Q: The target is the bacterial Activator of Hsp90 ATPase homologue 1/2-like C-terminal domain-containing protein.

Target sequence: MTTFSTKRAIPASPSSVFAAFQNPDRLARWWGPHGFTNTFETFEFQPGGKWVFSMHGPDGKTYPNESMFVSIVPNSEIVIRHVCQPHFQLTITLQEHPAGTLLAWEQAFDDDSVANAIRHIVETANEQNLDRLCAEVQSDALSAS

Starting minibinder: MSEEEIREKIEETAEEALEDAREYFGEDIADDLEEKIEEAAEEYENNLEKFLDFLIAILGEVI

The predicted pose of the binder on its target:
Amino acid sequence: MTTFSTKRAIPASPSSVFAAFQNPDRLARWWGPHGFTNTFETFEFQPGGKWVFSMHGPDGKTYPNESMFVSIVPNSEIVIRHVCQPHFQLTITLQEHPAGTLLAWEQAFDDDSVANAIRHIVETANEQNLDRLCAEVQSDALSAS
Amino acid sequence: MSEEEIREKIEETAEEALEDAREYFGEDIADDLEEKIEEAAEEYENNLEKFLDFLIAILGEVI
């Protein structure tokens, strides 16, 4: 099992960051690397719930995704199981921080040879995805004003 | 699936994975992936179905 880990300080409360996952319209806007969009078929945001969607690349290619929410602790933790290939578990933790939230992103791949082959893709994509999360959270805060 | 069909699928899947990596993440990342695919081809030289499963997993990763 190979795990890719990163952290991001986000200038918003844990509840504000968590809301960006819980709201399907928001999650669909920021999920994925740069240029990707999403169409959700099923979004059951609860422990054991299904998350079935299509990711759309900037070139028009479509990638089906099937995941499951393994556990959800409001404002604190989301554990996602990637059920389609490649098989991995993603753990997102939100810790209150004086500047807002410290988010930990831990992605554990079942197959080490797959993980080794795609390390640079995954690491780059994860940072891009967190950039989009930060932008989504900050954009919502400005709109609310 | 016949051995010939598996080999065709392997070639198609590898080409698509490299094309996508290049398009979304650039030449340096695509070159690295190609090197890793070549290493895997040697590792799985006696198990074409397992090599195909490896390539399908790689093609499925966009995040």
């Amino acid at each position: 099992m190979t795990t890719f880990s990163t952290k991001r300080a986000i200038p918003a409360s844990p509840s504000s960051v968590f809301a960006a996952f819980q709201n399907p319209d928001r999650l669909a806007r920021w999920w994925g690397p740069h240029g990707f969009t999403n169409t959700f078929e099923t979004f059951e945001f609860q422990p054991g719930g299904k998350w079935v969607f299509s990711m759309h690349g900037p070139d028009g290619k479509t990638y089906p995704n099937e995941s499951m929410f393994v556990s959800i602790v409001p404002n604190s933790e989301i554990v996602i199981r990637h059920v389609c290939q490649p098989h991995f578990q993603l753990t997102i933790t939100l810790q209150e921080h004086p500047a807002g939230t410290l988010l930990a992103w831990e992605q554990a791949f079942d197959d080490d040879s797959v993980a080794n082959a795609i390390r640079h893709i995954v690491e780059t994509a994860n940072e891009q995805n967190l950039d989009r999360l930060c932008a989504e959270v900050q954009s919502d805060a400005l709109s609310a004003s | 699936m016949s051995e010939e069909e598996i080999r065709e699928k392997i070639e198609e899947t590898a080409e698509e994975a490299l094309e996508d990596a290049r398009e979304y993440f650039g030449e340096d990342i695509a070159d690295d992936l190609e090197e890793k695919i070549e290493e895997a081809a040697e590792e799985y030289e006696n198990n074409l179905e397992k090599f195909l499963d490896f390539l399908i997993a790689i093609l499925g990763e966009v995040i």

All structures and binding outcomes here are computed predictions, not assay results.

What happens in the first trial, with the binder replacements E23D and I63K?

A: E23 grazes target D59, and I63 rests on target M55. The pair brings a large predicted loss, so the starting design remains the template, the best so far. D23 sits near the like-charged D59, while K63 shifts to target Y63. Repulsion or lost hydrophobic packing could be responsible.

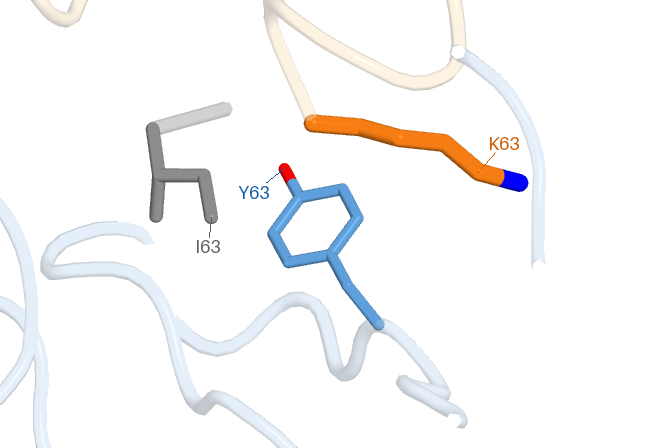
I63K near target Y63, with the old binder overlaid on the new pose, the old side chain gray, the new orange and target residues blue. Only one of the repeated predictions is pictured each time, with dashes for its possible hydrogen bonds; the discussion ignores those that don't recur across predictions.

Q: What about G60F?

A: G60, in helix 3, lightly touches target Q85 and P86. The predicted loss is large. The variant cannot be placed reliably, perhaps because the ring has no room.

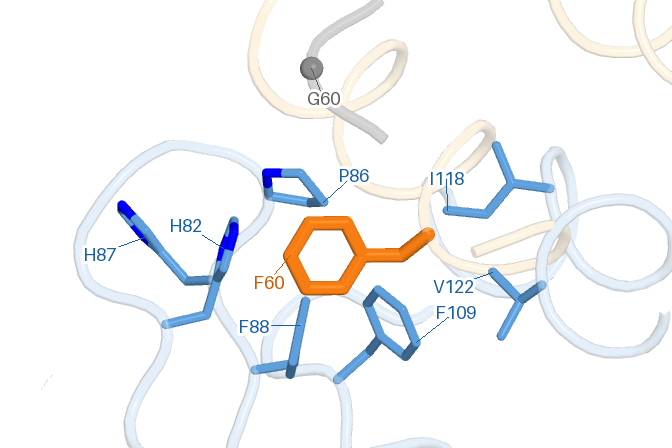
G60F overlaid on the earlier pose, near target P86, F88 and F109.

Q: And Y44E with I56A?

A: Y44 hydrogen-bonds to target S113, and I56 brushes target Q85. Predicted binding is essentially unchanged, and the template stays. E44 makes no lasting contact, suggesting that the hydrogen bond is dispensable.

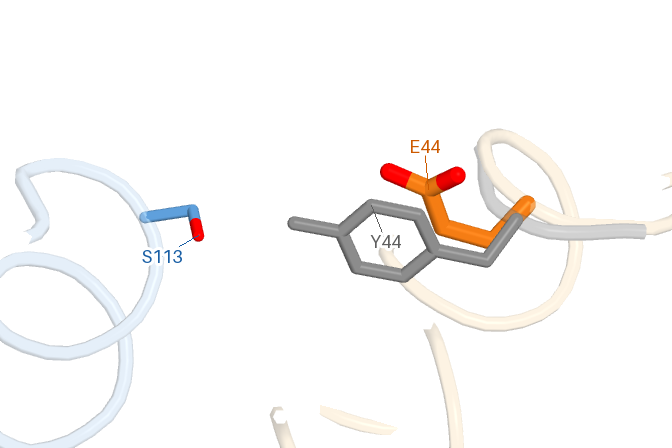
Y44E beside target S113.

Q: How do A57K and V62I fare?

A: A57 nestles against target Q85, P86 and V114, while V62 has no stable partner. A large predicted loss follows, with no dependable binding pose. Lysine may be too long for alanine's niche, though its effect is not isolated.

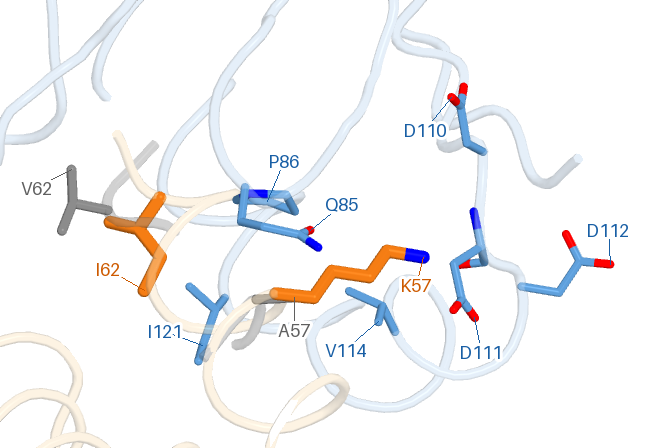
A57K and V62I overlaid on the earlier pose, near target Q85, P86, V114 and I121.

Q: What do Y24R and I63A do?

A: Y24, in helix 1, lies against target F36, P58, D59 and Y63, hydrogen-bonding to the last two; I63 meets target M55. Together they give a large predicted loss. R24 keeps only the F36 and P58 contacts, and A63 moves to target Y63. Losing tyrosine's hydrogen bonds is a plausible cause.

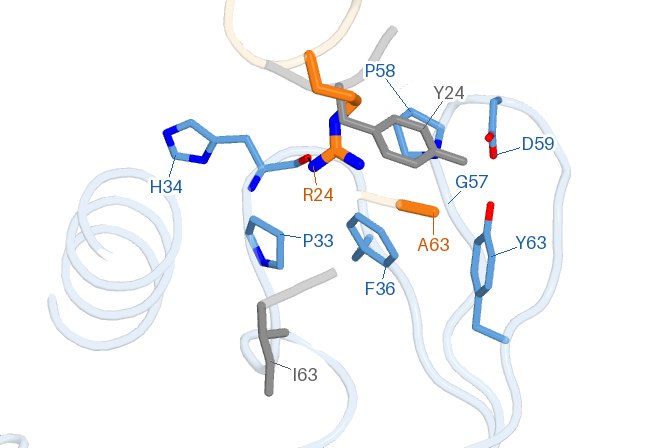
Y24R and I63A with target F36, P58, D59 and Y63.

Q: And E23H with Y24W?

A: E23 skims target D59, beside the site Y24 fills. This is another large predicted loss. W24 still packs there and hydrogen-bonds to target Y63, but no longer to D59, so an aromatic ring alone may not suffice.

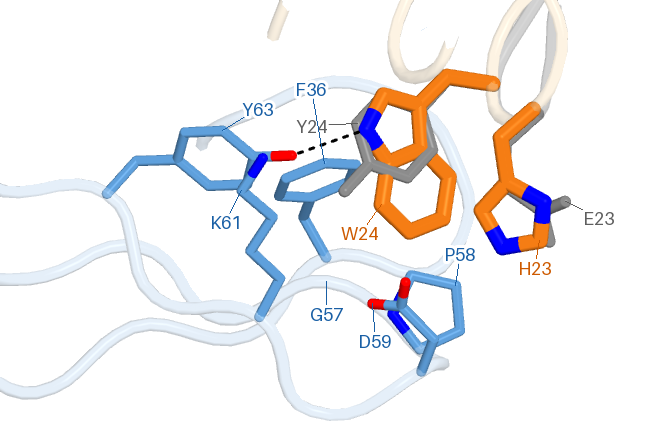
E23H and Y24W with target F36, P58, D59 and Y63.

Q: What comes of L59E and E61F?

A: L59 grazes target Y63, and E61 lies against target P86, F109, I118 and V122. The result is a large predicted loss and an uncertain pose. Charge at binder position 59 might disturb the helix bundle, or the rigid ring might crowd the target.

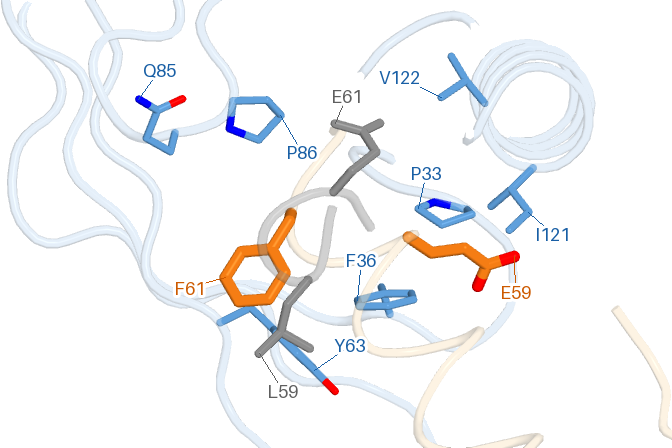
L59E and E61F with target Y63, P86 and V122.

Q: What about K36Y?

A: K36, in helix 2, leans on target A117. Tyrosine causes a large predicted loss. No reliable placement emerges, so contacts cannot explain why.

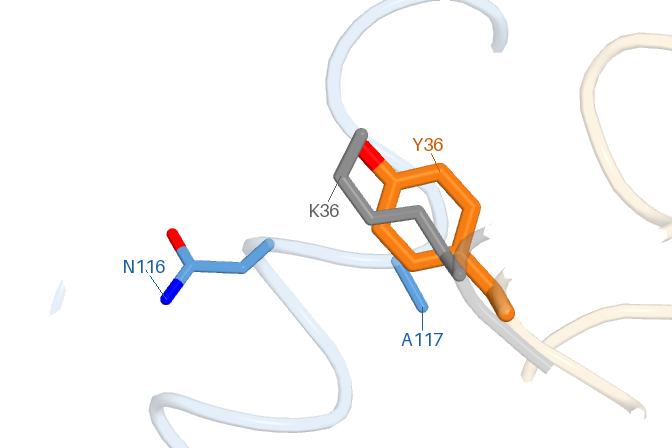
K36Y beside target N116 and A117.

Q: And D20S with F54L?

A: D20 forms a salt bridge with target K61 and a hydrogen bond with target Y63, although it lies near the target's acidic D59. F54 covers target S113, V114 and A117. The pair gives a predicted loss. S20 hardly reaches its partners and L54 gives up A117, so either smaller side chain could be responsible.

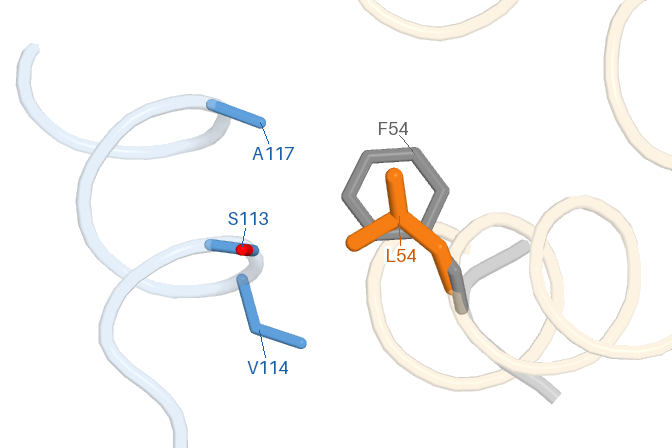
F54L with target S113, V114 and A117.

Q: How do K36H and I63A fare?

A: K36 contacts target A117, and I63 target M55. A predicted gain makes this the new template. H36 stays on A117 and A63 settles against target Y63, while binder E16 loses its salt bridge to target K61. These contacts do not clearly explain the gain, and neither replacement can be credited alone.

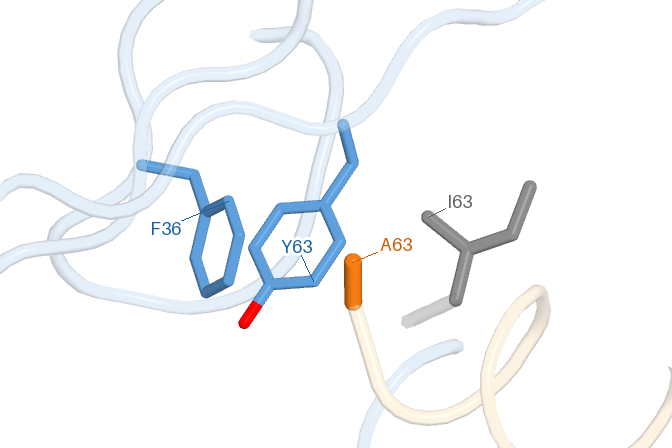
I63A near target F36 and Y63, with the old binder overlaid on the new pose.

Q: What do Y24P and H36Y do?

A: Y24 occupies the site around target P58 and D59, and H36 touches target A117. The predicted loss is large, leaving no trustworthy pose. Proline probably disrupts helix 1, and tyrosine at binder position 36 is already unfavorable alone.

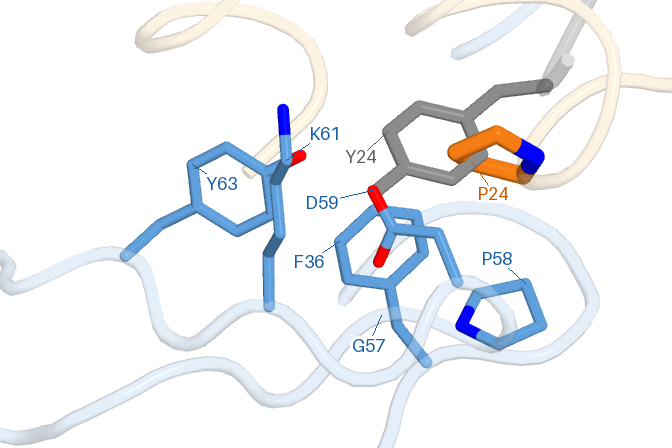
Y24P with target F36, P58, D59 and Y63.

Q: And D20K with A57F?

A: D20 bonds with target K61 and Y63; A57 fits against target Q85, P86 and V114. Again there is a large predicted loss, and the pose is unresolved. Lysine could repel K61, and phenylalanine could overfill alanine's space.

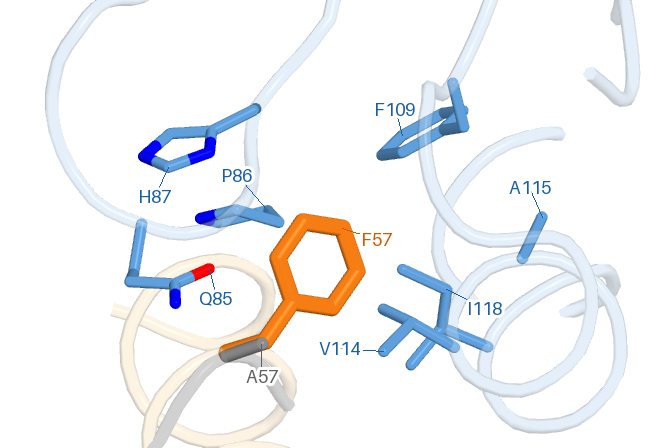
A57F overlaid on the earlier pose, near target Q85, P86 and V114.

Q: What about Y24W alone?

A: Y24 combines ring packing with hydrogen bonds to target D59 and Y63. Tryptophan by itself produces a large predicted loss. It touches the same four target residues but makes neither bond, suggesting that tyrosine's hydroxyl matters.

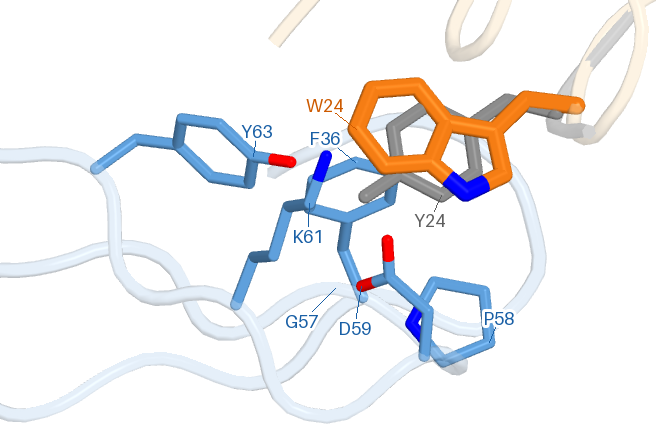
Y24W with target F36, P58, D59 and Y63.

Q: And Y24K?

A: Y24 spans target F36, P58, D59 and Y63. Lysine also brings a large predicted loss. It forms a salt bridge with D59 but abandons the other three, so charge pairing apparently cannot substitute for tyrosine's fit.

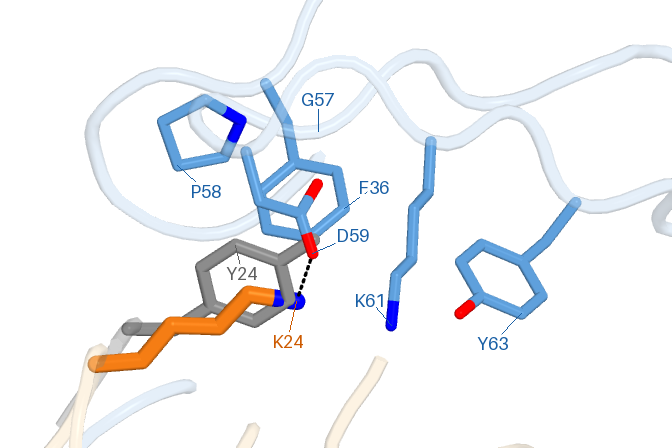
Y24K with target F36, P58, D59 and Y63.

Q: What comes of F25Y and V62I?

A: F25 sits among target P33, I121, T124 and A125, and V62 now grazes I121. The outcome is a predicted gain, and both replacements enter the template. Y25 keeps the same partners, while I62 brushes target Y63 and I121. Binder H36 picks up target N116, and binder A63 reaches target M55. Snugger overall packing may explain it, but the replacements' shares are unknown.

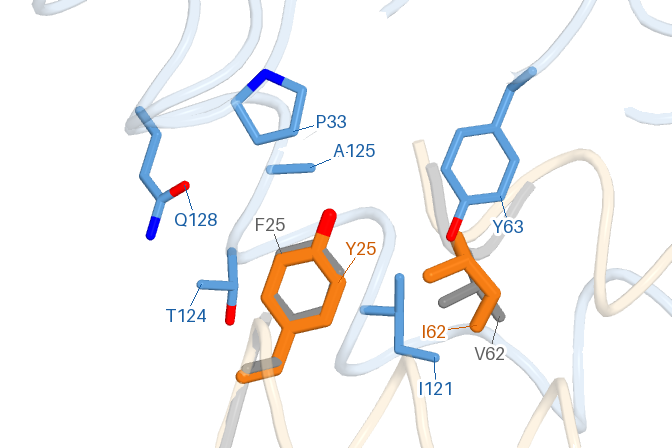
F25Y and V62I with target P33, Y63, I121, T124 and A125.

Q: What about E61G?

A: E61 presses against target P86, F109, I118 and V122, and in this template hydrogen-bonds to target Q107. Glycine yields a predicted gain and is carried forward. G61 makes only glancing contacts, but binder I62 now rests on target Y63, and binder E16 takes over from E19 in pairing with target K61. Removing a charge from a largely hydrophobic pocket may outweigh the lost contacts.

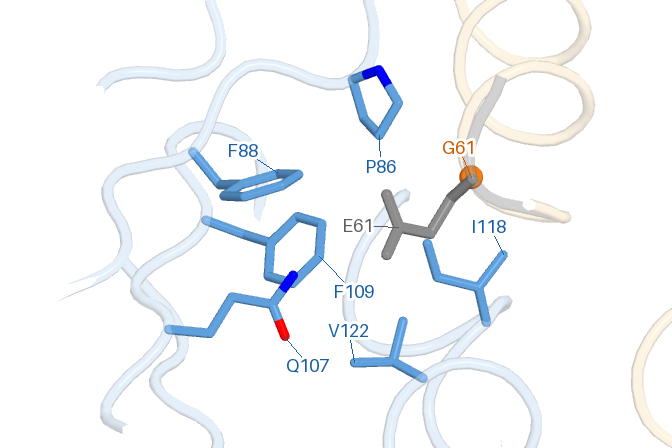
E61G with target P86, Q107, F109, I118 and V122.

Q: And I58V with G60S?

A: I58 touches target V114 and I118, while G60 skims target Q85 and P86. The prediction is about level, so neither is kept. V58 retains only I118, and S60 meets Q85. These small changes may offset each other, or each may matter little.

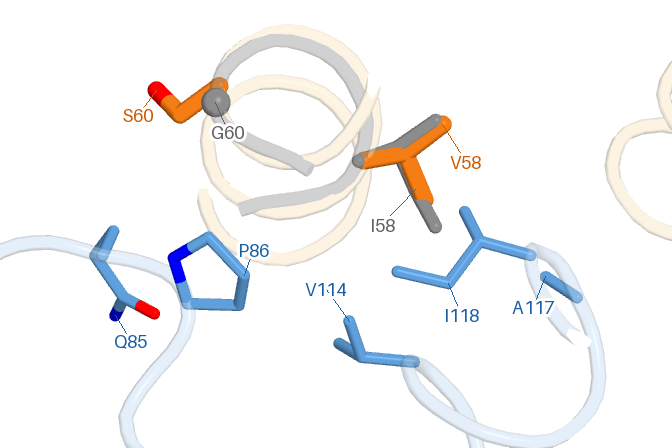
I58V and G60S with target Q85, P86, V114 and I118.

Q: How do D20Y and L33F fare?

A: D20 holds target K61 and Y63, and L33 contacts target A117. They produce a predicted loss. F33 adds target I121, while Y20 moves onto target F36 and D59. Binder Y24 loses its packing with target F36 and Y63, and its hydrogen bonding shifts to the target backbone at P58 and D59. The new tyrosine may be competing for Y24's site.

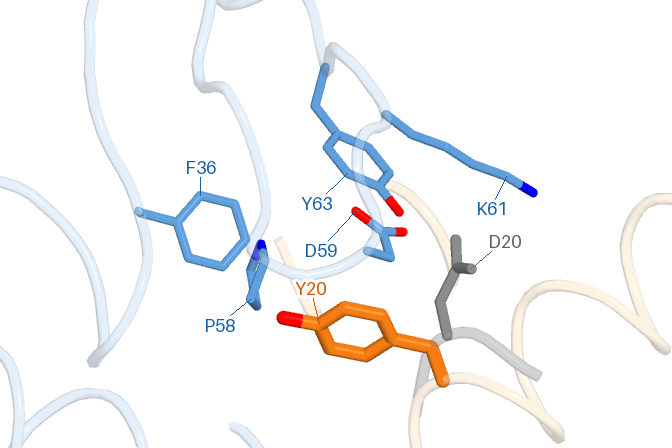
D20Y with target F36, D59, K61 and Y63.

Q: What about A57Y?

A: A57 tucks against target Q85, P86 and V114. A large predicted loss leaves the template as it is. No convincing pose appears, as with lysine and phenylalanine here, which points to a lack of space.

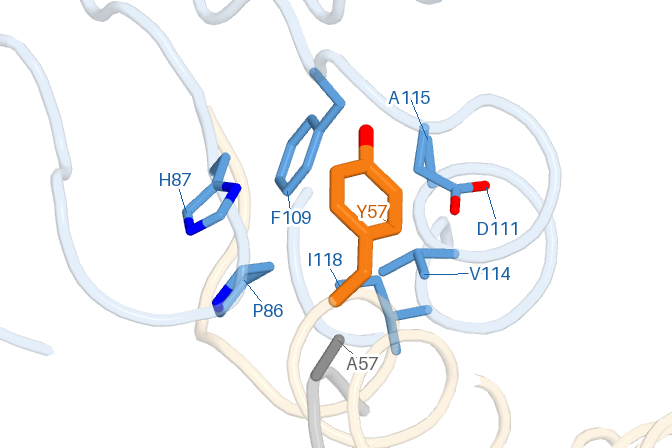
A57Y overlaid on the earlier pose, near target P86, F109 and V114.

Q: Which design is best overall?

A: The template carrying F25Y, K36H, E61G, V62I and I63A, which shows a large predicted gain over the start and a confidently modelled interface.

Its sequence: MSEEEIREKIEETAEEALEDAREYYGEDIADDLEEHIEEAAEEYENNLEKFLDFLIAILGGIA

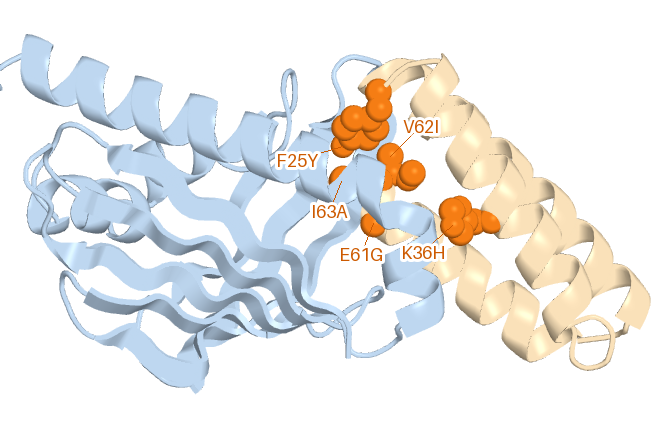
The final complex, with the target pale blue, the binder pale orange and side chains that differ from the start as orange spheres.

Q: What does this target want from a binder?

A: On helix 1, the predictions favor tyrosine at position 24, packing against target F36, P58 and Y63 and hydrogen-bonding to target D59. The binder's acidic E16 and D20 pair with target K61, and its aromatic Y25 covers target P33, I121, T124 and A125.

On helix 2, binder I29, D32, L33 and H36 line the target helix bearing A117, H120 and I121. On helix 3, hydrophobic F54 and I58 meet the target around V114, and the predictions favor small residues nearby: alanine at 57, glycine or serine at 60, and glycine at 61. Binder I62 and A63 add nonpolar contact with target Y63, though their gains come only alongside other replacements.

The predictions argue against replacing binder Y24, adding bulk at 57 or 60, or putting tyrosine at 36. Less certainly, since the evidence comes from paired replacements, they also disfavor giving up D20 or introducing charge at binder positions 59 and 63.